# A nanobody against a putative Se/S carrier protein

At one edge of the site lay the target's very first residue, a methionine whose flexible, sulfur-containing side chain suits nonpolar company. The target was a putative Se/S carrier protein-like domain-containing protein from Eubacteriales, possibly just one domain of it. All structures and binding effects here were computed, not measured.

Target sequence: MKIQEMYVIVFESTHYAIAAEKLLKQKNYQFDTIPTPREITANCGLSIMFNENLGHIKKDIEESNIKIKGIYEIKKTAKEKKVTEIN

Starting nanobody: QVQLQESGGGLVAAGGSLRLSCAASGNTFSIAAMGWYRQAPGKERELVASITSGGRTDYADSVKGRFTISRDNAKNTVYLAMASLKPEDTAVYYCAALSMESWYYDDGGDDDADYWGQGTQVTVSS

The predicted pose of the binder on its target:
Amino acid sequence: MKIQEMYVIVFESTHYAIAAEKLLKQKNYQFDTIPTPREITANCGLSIMFNENLGHIKKDIEESNIKIKGIYEIKKTAKEKKVTEIN
Amino acid sequence: QVQLQESGGGLVAAGGSLRLSCAASGNTFSIAAMGWYRQAPGKERELVASITSGGRTDYADSVKGRFTISRDNAKNTVYLAMASLKPEDTAVYYCAALSMESWYYDDGGDDDADYWGQGTQVTVSS
Repeated sequence: MKIQEMYVIVFESTHYAIAAEKLLKQKNYQFDTIPTPREITANCGLSIMFNENLGHIKKDIEESNIKIKGIYEIKKTAKEKKVTEIN
Repeated sequence: QVQLQESGGGLVAAGGSLRLSCAASGNTFSIAAMGWYRQAPGKERELVASITSGGRTDYADSVKGRFTISRDNAKNTVYLAMASLKPEDTAVYYCAALSMESWYYDDGGDDDADYWGQGTQVTVSS
């Protein structure tokens, strides 16, 4: 099965990541909580990963005053993973 | 853990139709995509159709225009509507699911999935 892209949200702290996890579960979004990928940062942390609903998830996080460091798109081909920061 | 249960297989005459269903249960919120694979006797298992959690679909060339994959997110169920069936479509059909984590960390074997059903037989008579 082919999935061409995935989104990752990196938070300013573990506290914000946990708050985001609770929010997204409460709103019944499809997502996973993962250690922040090394391709994005060498620092340890928790991130939210998902492949759908970027606009809705972004809006809900902003409205809850959950502070993020950034949102990243990961595109995967047979040859490479390409990481791009998005807004 | 995710469990997948197929249903809807059977015997059908060439030119006929069947609808397969796959119900997912367990920890389904982290599933990025679901799909159908098939394996005919003496052949390798092949991807037939896949659908992402947001509804993006992909099909094998051999089934384009005849098969339609669809999804009911409220029921965690994926369907394969098979029309204009041919004897060459005879196989065991397997429901499969790919997690977001496995997509990210898996470097090879893009045709594999994390979770598999037990399979349902589809037999198309000439």

Numbering is sequential along each chain and follows no antibody scheme. Each candidate carried replacements in the binder and was compared with the incumbent, the best design so far.

## A96K and A97S

Compared with the starting design, A96K with A97S produced far looser predicted binding. Both CDR3 alanines had only grazed target M1, and the candidate had no reliable pose. Such faint contacts did not explain the loss.

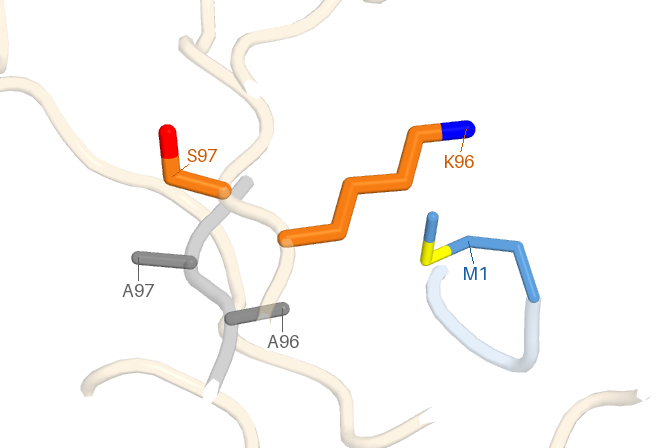
Replacements A96K and A97S near target M1, with old side chains gray, new ones orange and target residues blue. Only one of the repeated predictions is pictured each time, with dashes for its possible hydrogen bonds; a bond that most other predictions lack is treated as absent in the text.

## A32M and M100P

Carrying A32M and M100P, the binder formed a much weaker modelled interaction. Binder A32 had made a backbone hydrogen bond to target N51, while M100 lay against target M6, Q30, F31, D32, M49 and F50. No dependable pose emerged. Proline lacks methionine's reach, though either replacement could have been responsible.

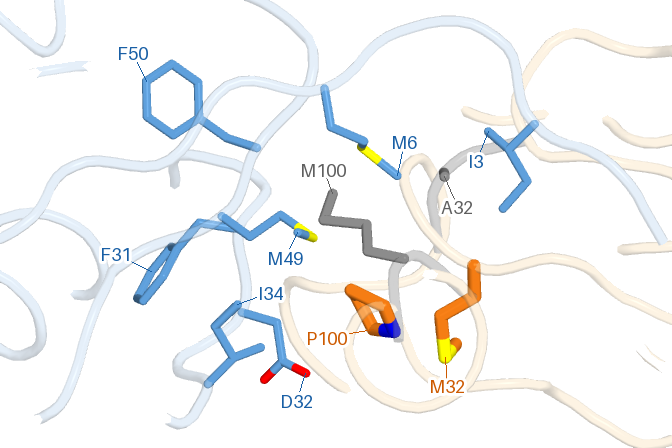
M100P and A32M with target M6, F31, M49 and F50.

## A32L and E101D

For A32L with E101D, the computed verdict was an impaired binder. The leucine touched target I3, M6 and N51 but gave up alanine's backbone bond to N51. The aspartate, like the glutamate before it, left a negative charge beside target D32.

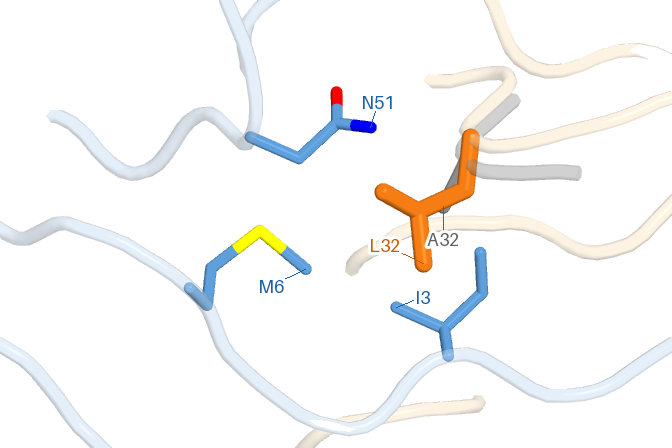
A32L with target I3, M6 and N51.

## S53L and L98I

The S53L and L98I pair was predicted to hurt binding. Lacking serine's hydroxyl, binder L53 traded a hydrogen bond to target N51 for packing against Q30. Binder I98 barely reached target M1, where leucine had brushed both M1 and I3.

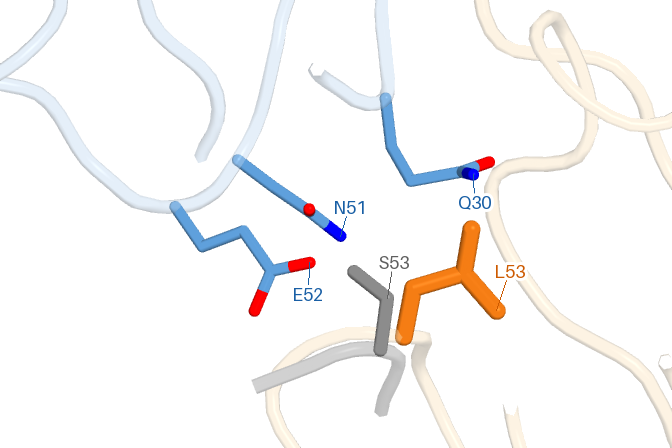
S53L with target Q30, N51 and E52.

## S50I and Y104T

With S50I and Y104T, the modelled complex held far less tightly and had no trustworthy pose. Binder S50 had rested on target M1. Y104 had covered target P37, M49, I74 and K81 and hydrogen-bonded to E39, a span probably beyond threonine.

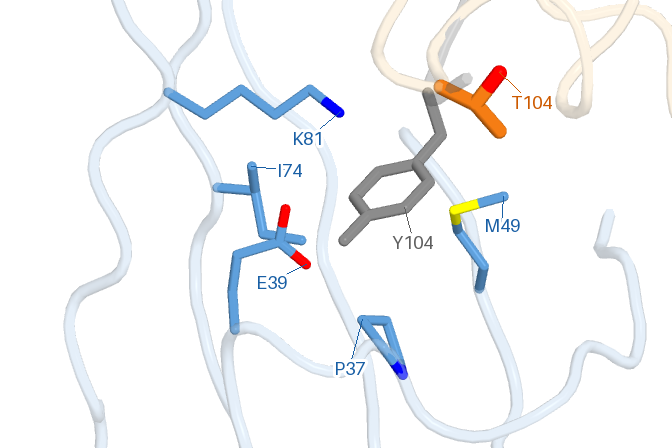
Y104T, laid onto the earlier design's pose, with target P37, E39, M49, I74 and K81.

## W103M and D111W

In the screen, W103M with D111W was predicted to weaken binding. Binder M103 still touched target I3 and M6, but lost tryptophan's packing on I74 and K76 and its hydrogen bond to the I3 backbone. Binder W111 gained contacts with target M1, I3 and K76, while Y104 slipped from target E39 and I74.

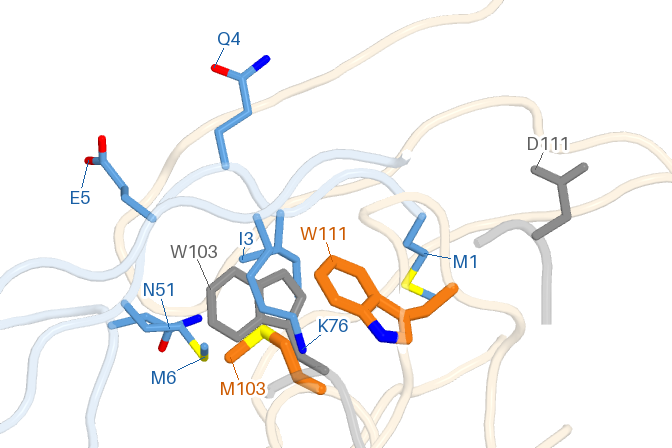
W103M and D111W with target M1, I3, M6 and K76.

## M100T

M100T alone produced far looser predicted binding, with no credible pose. This isolated the importance of binder M100: short, polar threonine presumably could not fill the greasy space among target M6, F31, M49 and F50.

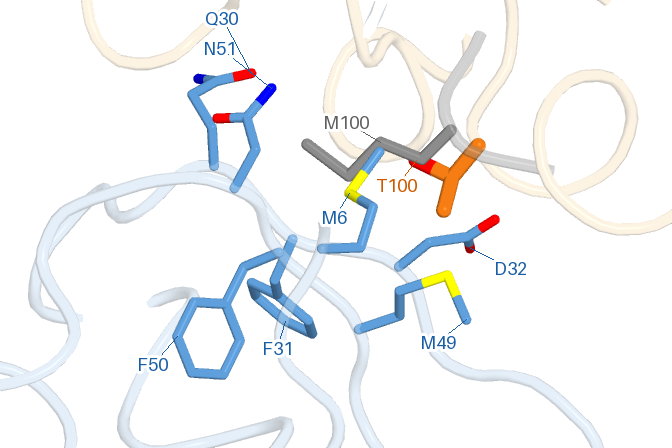
M100T with target M6, F31, M49 and F50.

## I31Y

Carrying I31Y, the binder formed a weaker computed interaction. Both side chains only skimmed target Q30, but binder F29 lost its backbone bond to target F31, and M100 lost touch with Q30. The bulky ring may have shifted CDR1.

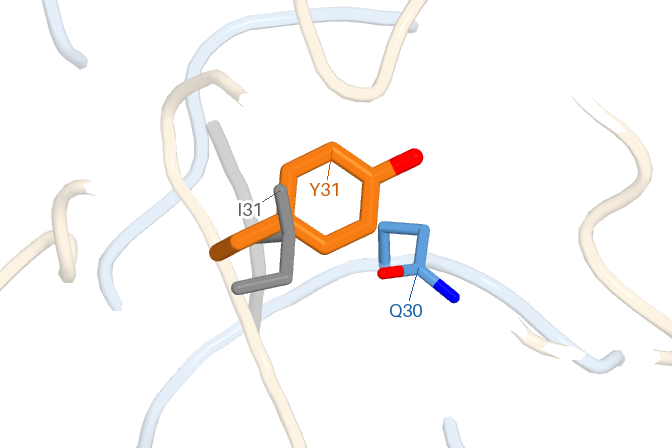
I31Y beside target Q30.

## F29I and Y104G

F29I with Y104G was judged an impaired binder in the model. Binder I29 kept the backbone bond to target F31 and added packing on K25 and F31. Glycine at 104 abandoned target P37, E39, M49 and I74, which seemed the likelier cost.

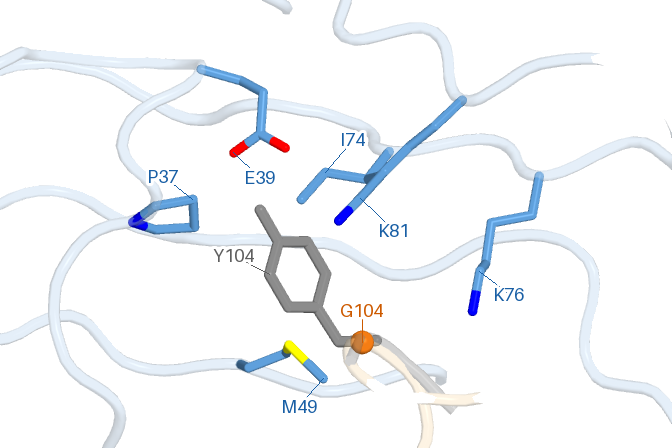
Y104G with target P37, E39, M49 and I74.

## F29K and A113P

The F29K and A113P pair was predicted to help binding and became the incumbent. Binder K29 preserved the backbone bond to target F31 and added a hydrogen bond to N28. P113 settled against target M1, which alanine had scarcely reached. Binder T28 and D111 also gained backbone bonds to target Q30 and M1, respectively. Neither replacement could be credited alone.

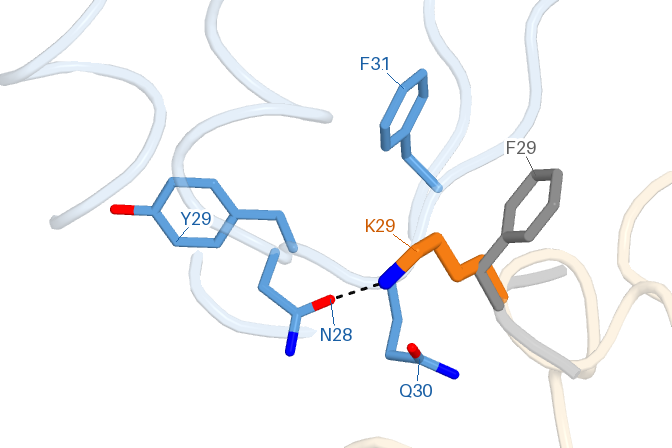
F29K with target N28, Q30 and F31.

## W103E and Y104W

With W103E and Y104W, the complex was expected to hold far less tightly than the incumbent, and no convincing pose emerged. Glutamate put a charge where tryptophan had met target I3, M6 and I74, a probable mismatch. The effect of the larger ring at binder position 104 could not be separated.

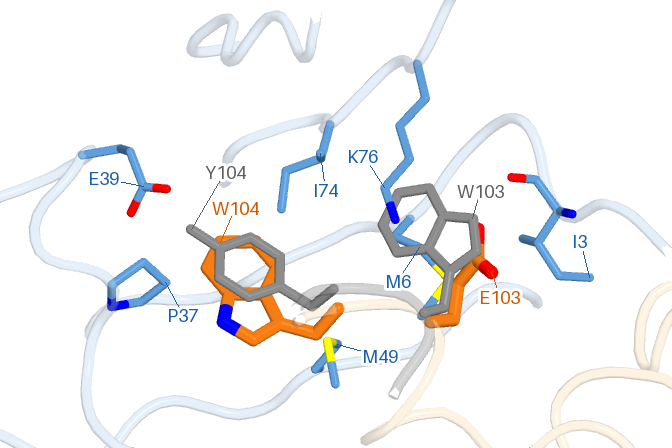
Y104W and W103E with target I3, M6, P37, M49 and I74.

## L98Y

L98Y was predicted to weaken binding greatly. Leucine had packed on target M1, whereas tyrosine lay against I3. Binder Y37 and L47 lost contacts with M1, and A32 with I3, suggesting that the ring disturbed the seating of the target's N-terminus.

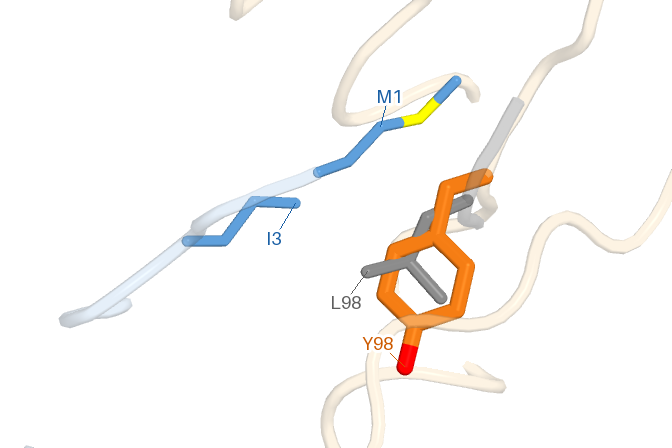
L98Y with target M1 and I3.

## E101R

E101R produced tighter predicted binding and was carried forward. Glutamate had faced the like charge of target D32. Arginine formed a salt bridge with it, packed against D32 and I34, and hydrogen-bonded to the T33 backbone. Turning repulsion into attraction probably outweighed binder M100's lost contact with D32.

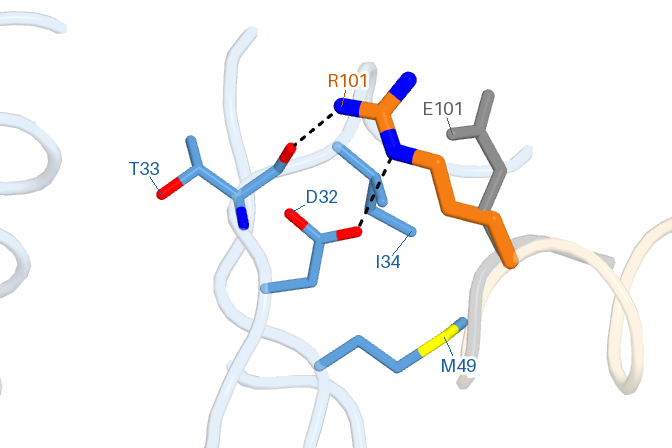
E101R with target D32, T33 and I34.

## G54T and Y104F

Carrying G54T and Y104F, the binder formed a stronger modelled interaction and became the incumbent. Glycine had hardly met target E52, but threonine packed and hydrogen-bonded there, while binder S53 switched its bonding from target N51 to E52. F104 gave up the hydrogen bond to target E39 but still covered P37, M49 and I74. The hydroxyl thus looked dispensable in this pairing.

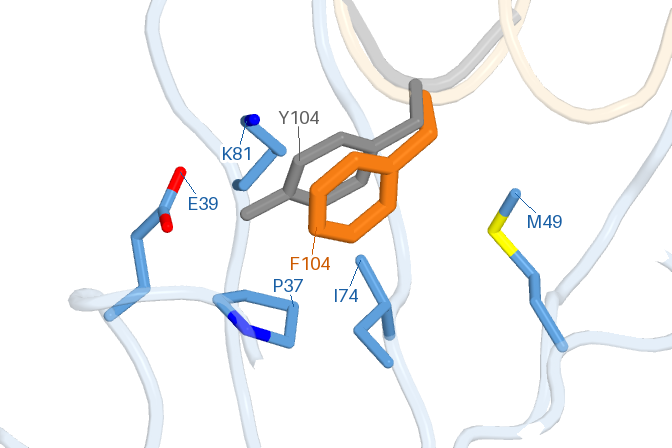
Y104F with target P37, E39, M49 and I74.

## A32E and D111W

For A32E with D111W, the computed verdict was a severely impaired binder. Binder E32 hydrogen-bonded to target N51 but lost alanine's backbone bond there and its packing on I3. W111 made no lasting contact, whereas aspartate had held target M1. Binder T28 and K29 also lost backbone bonds to target Q30.

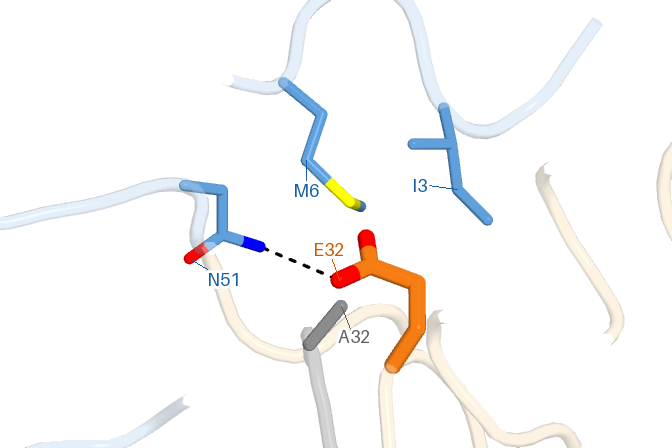
A32E with target I3, M6 and N51.

## R56K and L98I

The R56K and L98I pair was predicted to hurt binding. Arginine and lysine both barely reached target E52. Binder I98 left target M1 for I3, as tyrosine had, and W103 lost contact with target K75. Leucine's shape may have suited M1 better.

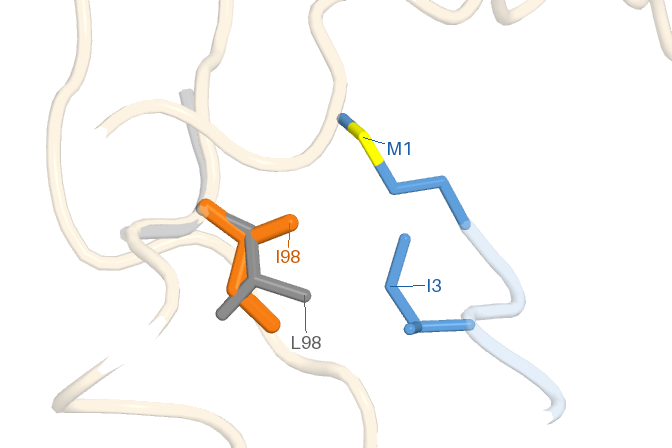
L98I with target M1 and I3.

## What the predictions favored

The best design combined F29K, G54T, E101R, Y104F and A113P. It had a confidently modelled interface and far better predicted binding than the start.

Final nanobody: QVQLQESGGGLVAAGGSLRLSCAASGNTKSIAAMGWYRQAPGKERELVASITSTGRTDYADSVKGRFTISRDNAKNTVYLAMASLKPEDTAVYYCAALSMRSWFYDDGGDDDPDYWGQGTQVTVSS

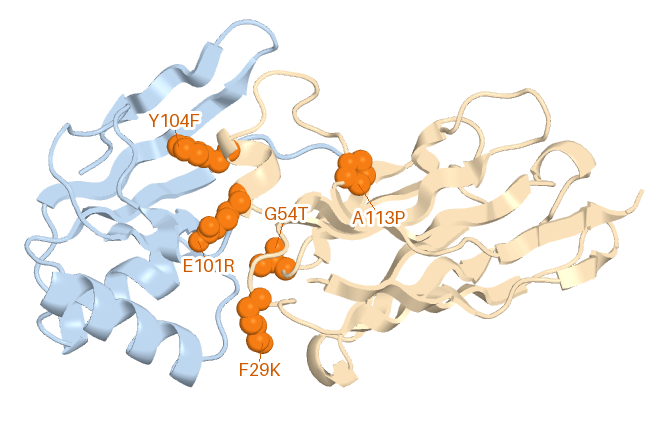
The final complex, target pale blue and binder pale orange, with side chains that differ from the start as orange spheres.

The predictions favored a nonpolar core in the binder's CDR3: long, flexible M100 against target M6, F31, M49 and F50, broad W103 across I3, M6 and I74, and a phenyl ring at 104 over P37, M49 and I74. Target M1 was best served by binder L98, alongside Y37, L47, D111 and P113.

Around that core, they favored arginine at binder position 101 opposite target D32, small hydroxyl-bearing residues at 52 to 54 facing target E52, and CDR1 backbone bonds to target Q30 and F31. They argued against an acid at 101, threonine at 100, and tyrosine at 31 or 98. Larger residues at 32, tryptophan at 111, small residues at 104 and replacements of W103 also fared poorly, though each was tested only in pairs.